The target was Response regulatory domain-containing protein, with the sequence: MTMTSDRPDAKAVAGHHSGDDLVPAQAGAPGDHEDPRLSGSEPVSGPRPISVLLYSDDMDTRAKVRMAIGKRLAVDLPPVEWTECATPPAVISAVDAGGFDVLVLDGEAVPAGGMGLCRQLKEEIFECPPIVVLTGRPQDAWLATWSRADAAVAHPLDPRALAEAITVLARRRRG

The starting design was a 64-residue minibinder: SKERRLRLTPYLEHIPALARELLKKLTPEQQAKVQNAPMDGIEDLYEEKLGRPMEEMIKEFVAQ

Computed backbone of the complex, before any changes:
Amino acid sequence: MTMTSDRPDAKAVAGHHSGDDLVPAQAGAPGDHEDPRLSGSEPVSGPRPISVLLYSDDMDTRAKVRMAIGKRLAVDLPPVEWTECATPPAVISAVDAGGFDVLVLDGEAVPAGGMGLCRQLKEEIFECPPIVVLTGRPQDAWLATWSRADAAVAHPLDPRALAEAITVLARRRRG
Amino acid sequence: SKERRLRLTPYLEHIPALARELLKKLTPEQQAKVQNAPMDGIEDLYEEKLGRPMEEMIKEFVAQ
């Protein structure tokens, strides 16, 4: 009788990490993730939330985006669940793990602007989620085109335009 | 041009700022062509109109 398996069973990937391999907040991207590292695994008796990654180094910009959107993009869509990132490594780690419906990248972020990051994600991530880039001026739309962004919204952020861009892309992503 | 893209990868974060600065060196007609170019054509147009490789221009830009 040999219980010989050279590779462990389904638990074989039990490296140093325990349990959930949730990407957004719990992955605790090794950076300036602003969300607490609390689990988001509470049961949900309804459609999954609209999962949106929000990148900017500036917490006031992130707050303005969240406030412009509020709880829901539309009455017929589930609430939005934000994952906020302040650094490119955090964004890349979170996106690589998957699960997002839309990415919102601040093109004015420093030291690494969201348009270069957008271009990188579109080139490296298989089936990259749709991306909204926040531009510094309306005249920068051509740079958003260079970045392969799916939509662009200029600062100062018009809540209606921002919500419309995210809603269109989220509906397209889900189907 | 694939070889150029590979050499530019370390500089992707700087290209939007450089592109804005280079736009100022162009005539209004040239600016319109760059701003309406396909995504992969923008860098080629800058090199054509300014007579310098993009890699050289961006390394100079970053060094400042």
């Amino acid at each position: 009788m040999t219980m010989t398996s050279d590779r462990p069973d389904a638990k074989a990937v039990a490296g140093h990490h325990s349990g959930d391999d949730l990407v957004p907040a719990q992955a605790g991207a090794p950076g300036d993730h602003e969300d607490p590292r609390l689990s988001g695994s509470e049961p949900v008796s309804g459609p999954r939330p609209i999962s949106v990654l929000l990148y900017s180094d500036d917490m006031d910009t992130r707050a303005k985006v969240r406030m412009a959107i509020g709880k829901r993009l539309a009455v017929d869509l589930p609430p939005v669940e934000w994952t906020e990132c302040a650094t490119p490594p955090a964004v890349i780690s979170a996106v690589d793990a998957g699960g997002f419906d839309v990415l919102v990248l601040d093109g004015e972020a420093v030291p690494a602007g969201g348009m270069g990051l957008c271009r990188q994600l579109k080139e490296e991530i298989f089936e990259c989620p749709p991306i909204v880039v926040l531009t510094g001026r309306p005249q920068d739309a051509w740079l958003a085109t260079w970045s392969r962004a799916d939509a662009a919204v200029a600062h100062p952020l018009d809540p209606r335009a921002l919500a419309e861009a995210i809603t269109v892309l989220a509906r397209r992503r889900r189907g | 041009s694939k070889e150029r893209r590979l050499r530019l990868t370390p500089y992707l974060e700087h290209i939007p700022a450089l592109a804005r600065e280079l736009l100022k060196k162009l005539t209004p007609e040239q600016q319109a062509k760059v701003q309406n170019a396909p995504m992969d054509g923008i860098e080629d147009l800058y090199e054509e109109k300014l007579g310098r490789p993009m890699e050289e221009m961006i390394k100079e830009f970053v060094a400042q």

All structures here were predicted, and every statement about binding was computed from them rather than measured.

The first trial made the substitution Thr9Arg in the binder's first helix, and predicted affinity increased sharply. Threonine had made no consistent contact with the target, whereas arginine lay against the target's Glu124 and formed a salt bridge with it. A long, positively charged side chain probably reached an acid that the short threonine could not. Although the binder's Tyr46 lost contact with the target's Trp142, this variant became the baseline, the design to be built on and compared against.

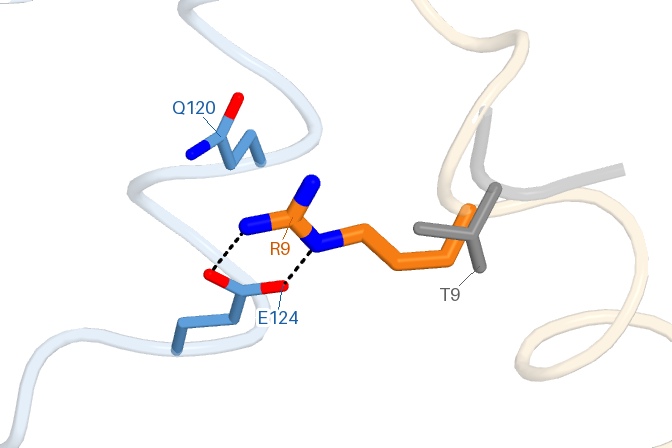
Thr9Arg near the target's Gln120 and Glu124, with the old side chain in gray, the new one in orange and target residues in blue. Here and below, any dashes link polar atoms that lie close in one sampled model; only those that persist from model to model count as bonds in the text.

Pro16Asp, in the second helix, scored far below the baseline and was discarded. Proline had rested against the target's Met115, Leu143 and Trp146. The variant could not be placed reliably on the target, so its contacts were unknown, but burying a carboxylate among such hydrophobic side chains would probably be costly.

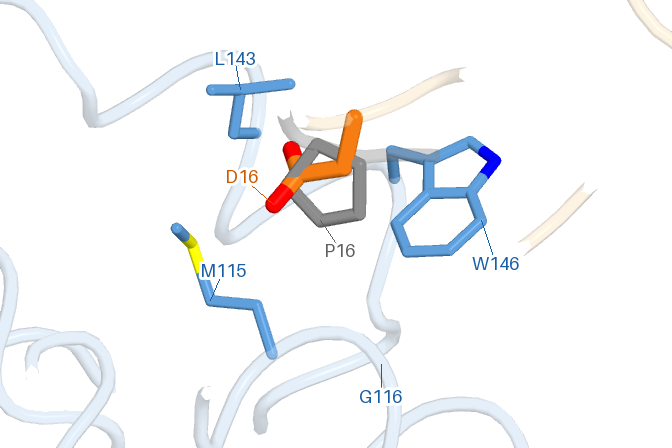
Pro16Asp, with the variant laid onto the earlier design's pose, beside the target's Met115, Leu143 and Trp146.

Back in the first helix, Arg5Tyr was predicted to improve binding. Arginine had formed a salt bridge with the target's Glu123, but it also sat near the target's positively charged Arg119. Tyrosine instead packed against Glu123 and hydrogen-bonded to neighboring Glu124. A neutral ring with a hydroxyl may have suited this patch of mixed charge by engaging the acids without repelling the arginine. Tyr5 joined the baseline.

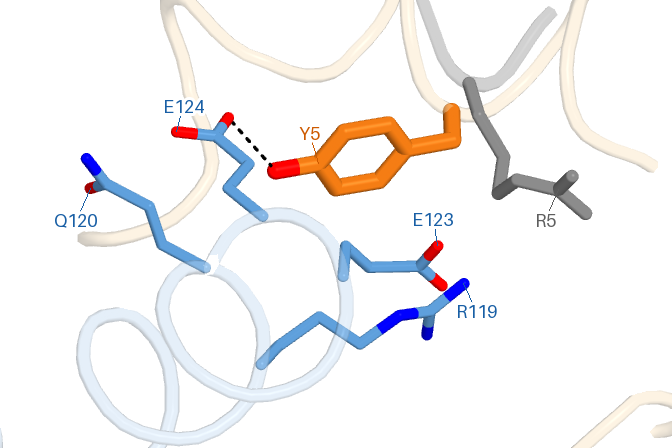
Arg5Tyr among the target's Arg119, Gln120, Glu123 and Glu124.

The next trial, Arg9Tyr, gave a much lower predicted affinity. Tyrosine preserved the arginine's contact with the target's Gln120, but lost both the packing and the salt bridge with Glu124. Together with the earlier threonine, this suggested that position 9 was valuable for its charge pairing, which bulk alone could not replace. Arg9 stayed.

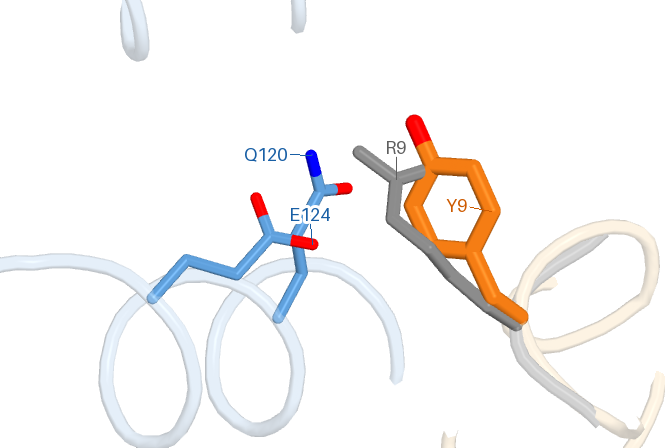
Arg9Tyr beside the target's Gln120 and Glu124.

In the fourth helix, Glu43Gln was expected to hurt binding severely. Glutamate had made a salt bridge with the target's Arg119 and a hydrogen bond to its Trp146, while glutamine held no lasting contact. Because the two side chains are nearly the same size, the missing negative charge was the likely cause. The baseline kept its glutamate.

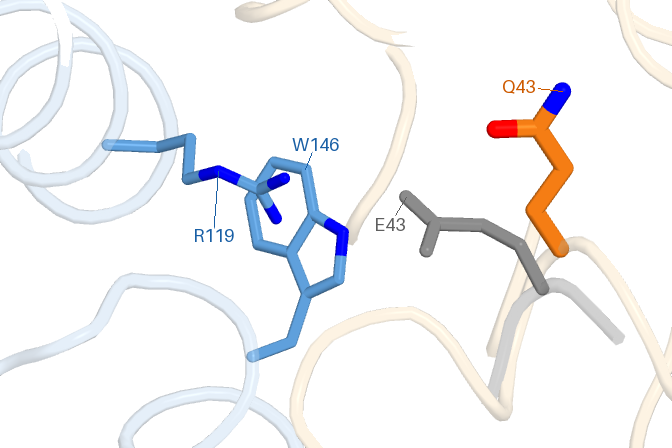
Glu43Gln with the target's Arg119 and Trp146.

Met39Ala, in the same helix, scored above the baseline and was carried forward. Methionine had leaned on the target's Arg148, and alanine settled against the target's Thr145 instead. The smaller, helix-favoring residue may have let this part of the binder sit more comfortably, though the exchange of contacts did not establish why.

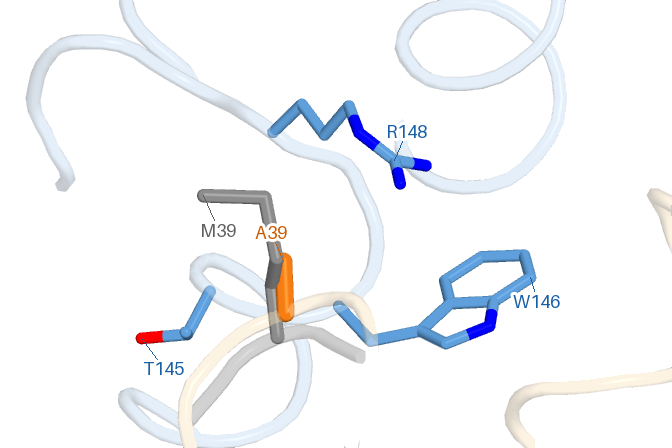
Met39Ala near the target's Thr145, Trp146 and Arg148.

With Ala37Tyr, in the loop before the fourth helix, predicted affinity decreased steeply. Both residues only grazed the target's Thr145, so the ring added no real contact. Meanwhile, the binder's Ala39 came away from Thr145, and its Tyr5 from the target's Arg119. The bulky residue may have disturbed the loop, but the contacts gave no firm explanation. Alanine was retained.

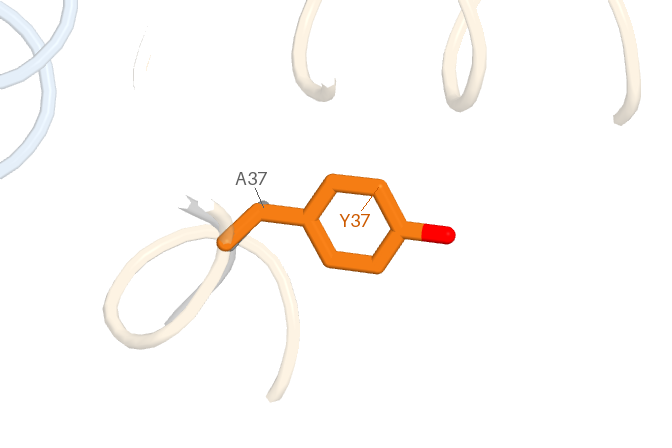
Ala37Tyr in the binder, with no target residue near enough to be drawn.

Lys2Arg, at the beginning of the first helix, left predicted affinity about the same. Lysine had scarcely reached the target's Glu123, whereas arginine formed a salt bridge with it and a hydrogen bond to its backbone. Such bonds at the edge of an interface compete with water, which may be why they brought no net benefit. The substitution was not adopted.

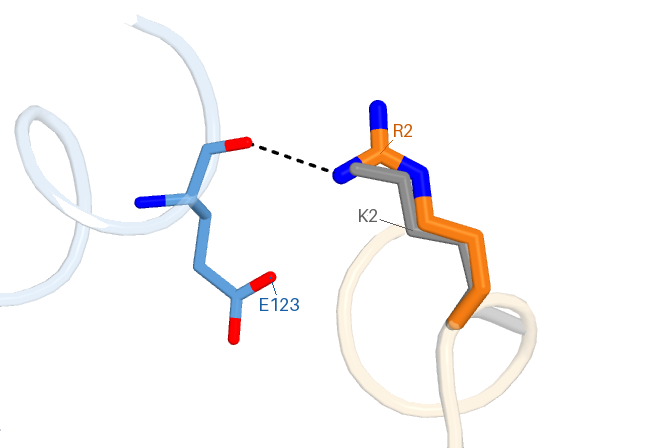
Lys2Arg next to the target's Glu123.

In the third helix, Val34Trp was predicted to impair binding greatly. Valine and tryptophan both packed against the target's Trp142, and the binder's Tyr5 again lost contact with the target's Arg119. That loss had also accompanied the harmless Lys2Arg, so it explained little. Perhaps the large indole fitted poorly in a space suited to valine, which remained in the baseline.

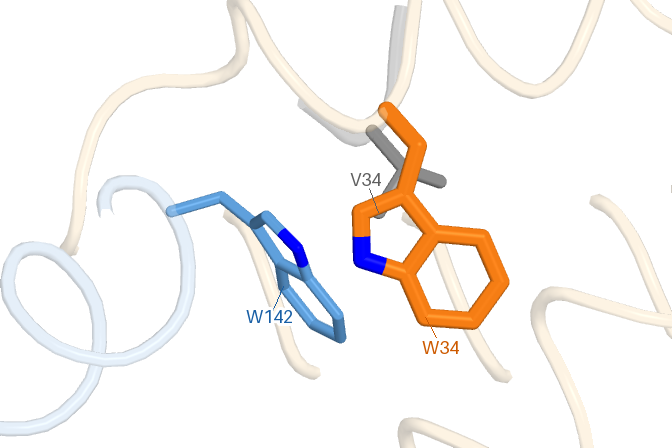
Val34Trp against the target's Trp142.

The loop substitution Pro38Lys scored about level with the baseline and was set aside. Lysine, like proline, only brushed the target's Thr145, while the binder's Ala39 shifted from that threonine to the target's Trp146. Neither the rigidity of proline nor the charge of lysine seemed to offer an advantage here.

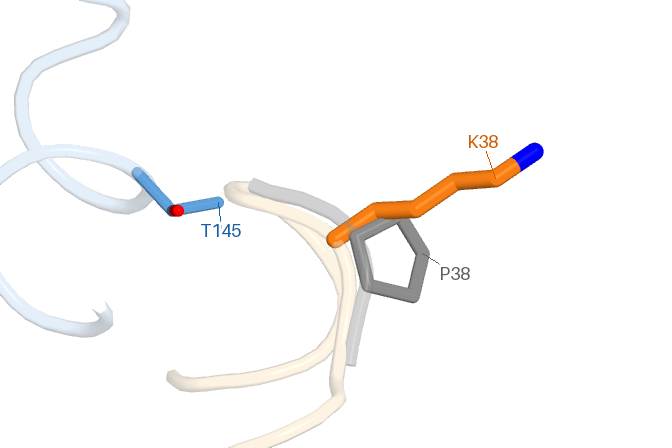
Pro38Lys near the target's Thr145.

Glu43Asp shortened the acid in the fourth helix, and predicted affinity was far lower. Aspartate kept the salt bridge with the target's Arg119 and the hydrogen bond to Trp146, but lacked the packing against that tryptophan that glutamate made in this baseline. Taken with the glutamine trial, this implied that the position needed both charge and reach. Glu43 was kept.

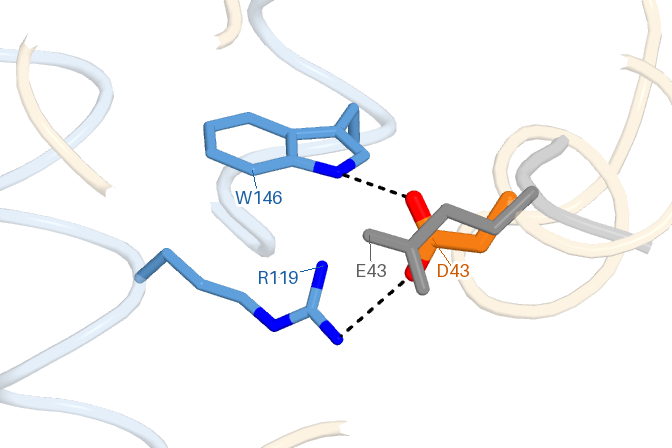
Glu43Asp beside the target's Arg119 and Trp146.

Arg20Phe, in the second helix, was expected to hurt binding. Arginine had paired with the target's Asp140 and touched Leu143, despite lying near the like charge of the target's Arg137. Phenylalanine spread across Arg137, Asp140, Trp142 and Leu143 but could form no salt bridge. The broader packing apparently did not repay the lost charge pair, and the baseline was unchanged.

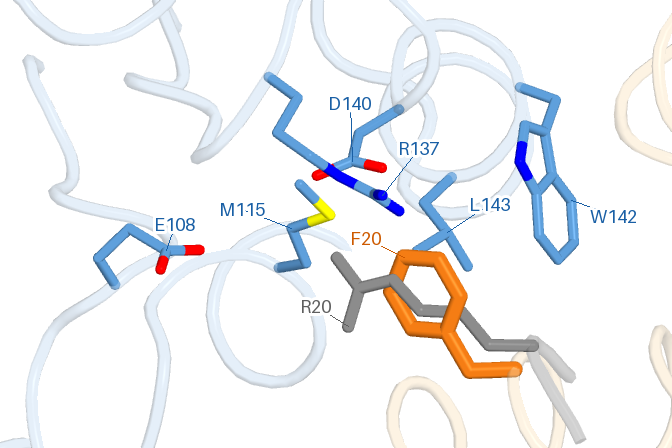
Arg20Phe among target residues including Arg137, Asp140, Trp142 and Leu143.

One helical turn farther along, Leu23Gln decreased predicted affinity. Glutamine still lay against the target's Trp142, as leucine had, and new contacts appeared elsewhere, including a salt bridge between the binder's Arg20 and the target's Glu108. A polar amide was probably a poorer partner for the indole ring than a hydrocarbon side chain. Leucine stayed in place.

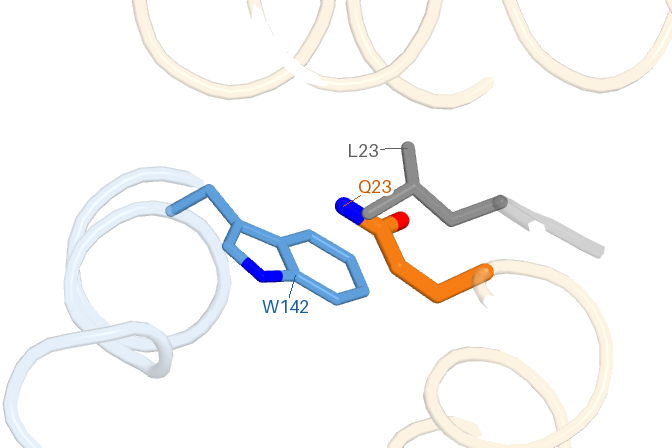
Leu23Gln against the target's Trp142.

Leu12Ala, early in the second helix, scored far below the baseline and was dropped. Leucine had fitted against the target's Gly116, Gln120 and Trp146, while alanine only just reached Gly116. The binder's Arg9 also lost its contact with Gln120. Trimming the leucine likely left a gap over the glycine, which has no side chain of its own to fill the space.

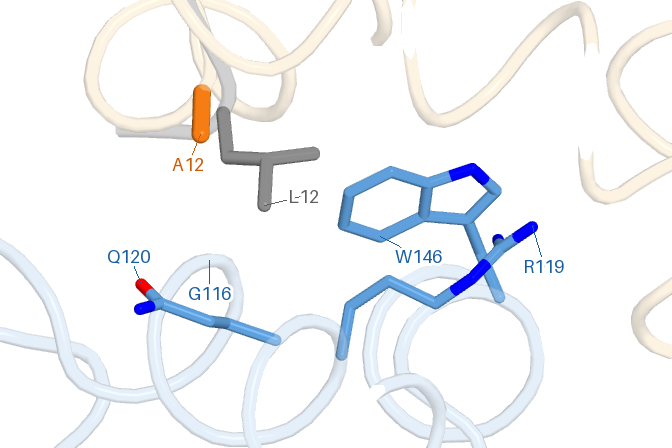
Leu12Ala with the target's Gly116, Arg119, Gln120 and Trp146.

At the same position, Leu12Phe was predicted to impair binding severely. Phenylalanine kept contact with the target's Trp146, but lay against Arg119 in place of Gly116 and Gln120. Since a smaller and a larger hydrophobic residue had both fared badly, the site appeared to select for shape, with branched leucine fitting where a flat ring could not. Leu12 remained.

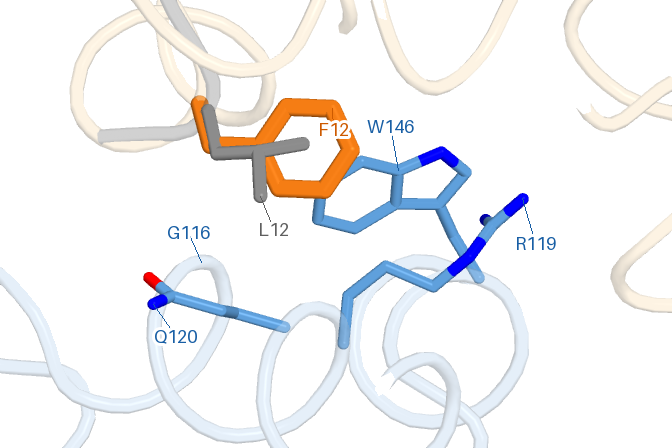
Leu12Phe with the target's Gly116, Arg119, Gln120 and Trp146.

Ala19Leu, also in the second helix, gave a higher predicted affinity and became the new baseline. Alanine had touched only the target's Trp142, whereas leucine extended to Leu143 and Trp146 as well. The binder's Pro16 and Arg20 gave up their contacts with Leu143, its Leu12 left the target's Gly116, and its Ala39 gained a backbone hydrogen bond to the target's Arg148. Fuller coverage of the hydrophobic patch plausibly outweighed the losses.

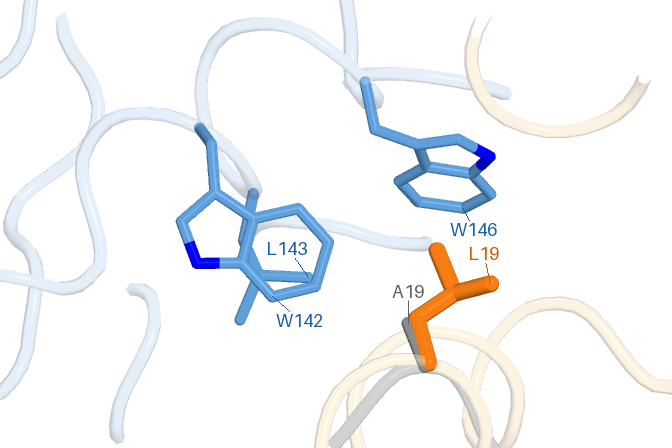
Ala19Leu beside the target's Trp142, Leu143 and Trp146.

Glu13Gln, in the same helix, made no appreciable difference to predicted affinity. Glutamate had skimmed the target's Pro111 and Ala112, and glutamine rested more fully on Ala112. Elsewhere, the binder's Ile42 gained contact with the target's Trp142, while Ala39 lost its hold on the target's Arg148. These shifts may have offset each other, and Glu13 was retained.

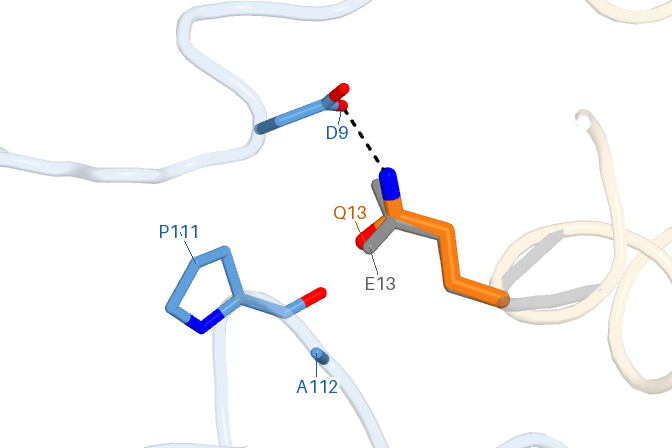
Glu13Gln, with the old binder laid onto the new pose, near the target's Pro111 and Ala112.

In the third helix, Gln35Glu scored much like the baseline and was not carried forward. Either side chain packed against the target's Trp142, and no other contact changed. Unlike position 43, this site seemed indifferent to the choice between amide and acid.

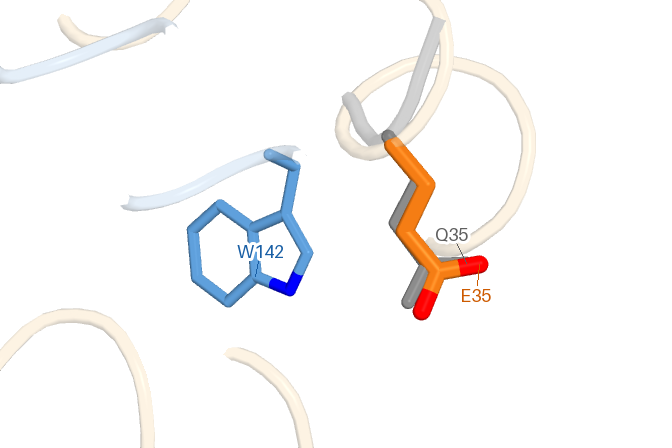
Gln35Glu next to the target's Trp142.

Ile15Leu, in the second helix, was expected neither to help nor to hurt. Both isomers lay against the target's Trp146, and the binder's Ile42 picked up a contact with the target's Trp142. Either branching pattern apparently supplied enough hydrophobic surface, so the baseline kept isoleucine.

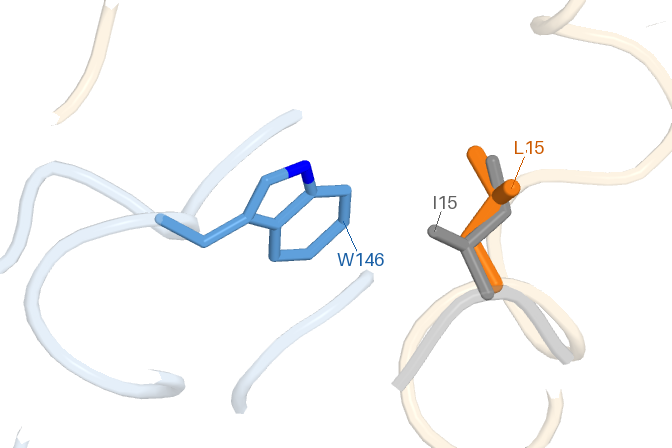
Ile15Leu against the target's Trp146.

The best design overall carried Arg5Tyr, Thr9Arg, Ala19Leu and Met39Ala. Its predicted affinity was far higher than that of the starting design, and its interface was modelled with confidence.

Its sequence was: SKERYLRLRPYLEHIPALLRELLKKLTPEQQAKVQNAPADGIEDLYEEKLGRPMEEMIKEFVAQ

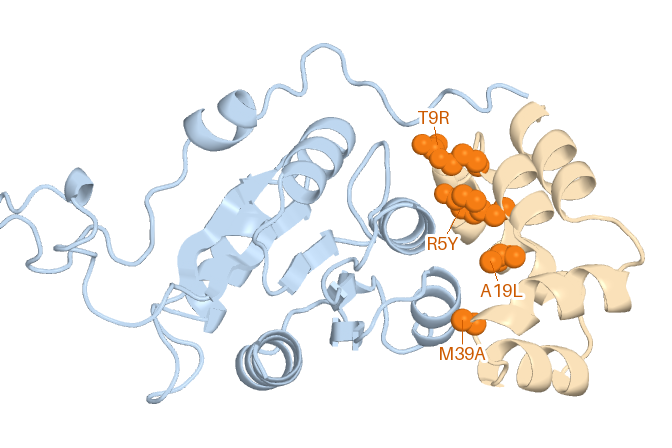
The whole final complex, with the target in pale blue, the binder in pale orange and the side chains that differ from the start as orange spheres.

Taken together, the predictions favored a binder that covered the target's Trp142, Leu143 and Trp146 with closely fitted aliphatic side chains. On the binder, that meant leucine at positions 12, 19 and 23, isoleucine or leucine at 15, proline at 16 and valine at 34, with a small alanine at 39 beside the target's Thr145 and Arg148.

Around that core, they favored polar partners of suitable charge and length: the binder's Arg9 for the target's Glu124, its Arg20 for the target's Asp140, its Glu43 for the target's Arg119 and Trp146, and its neutral Tyr5 where opposite target charges met. They argued against putting an acid at 16 or an amide at 23, resizing Leu12, shortening or neutralizing Glu43, trading the salt-bridging arginines at 9 and 20 for rings, and placing large aromatics at 34 or 37.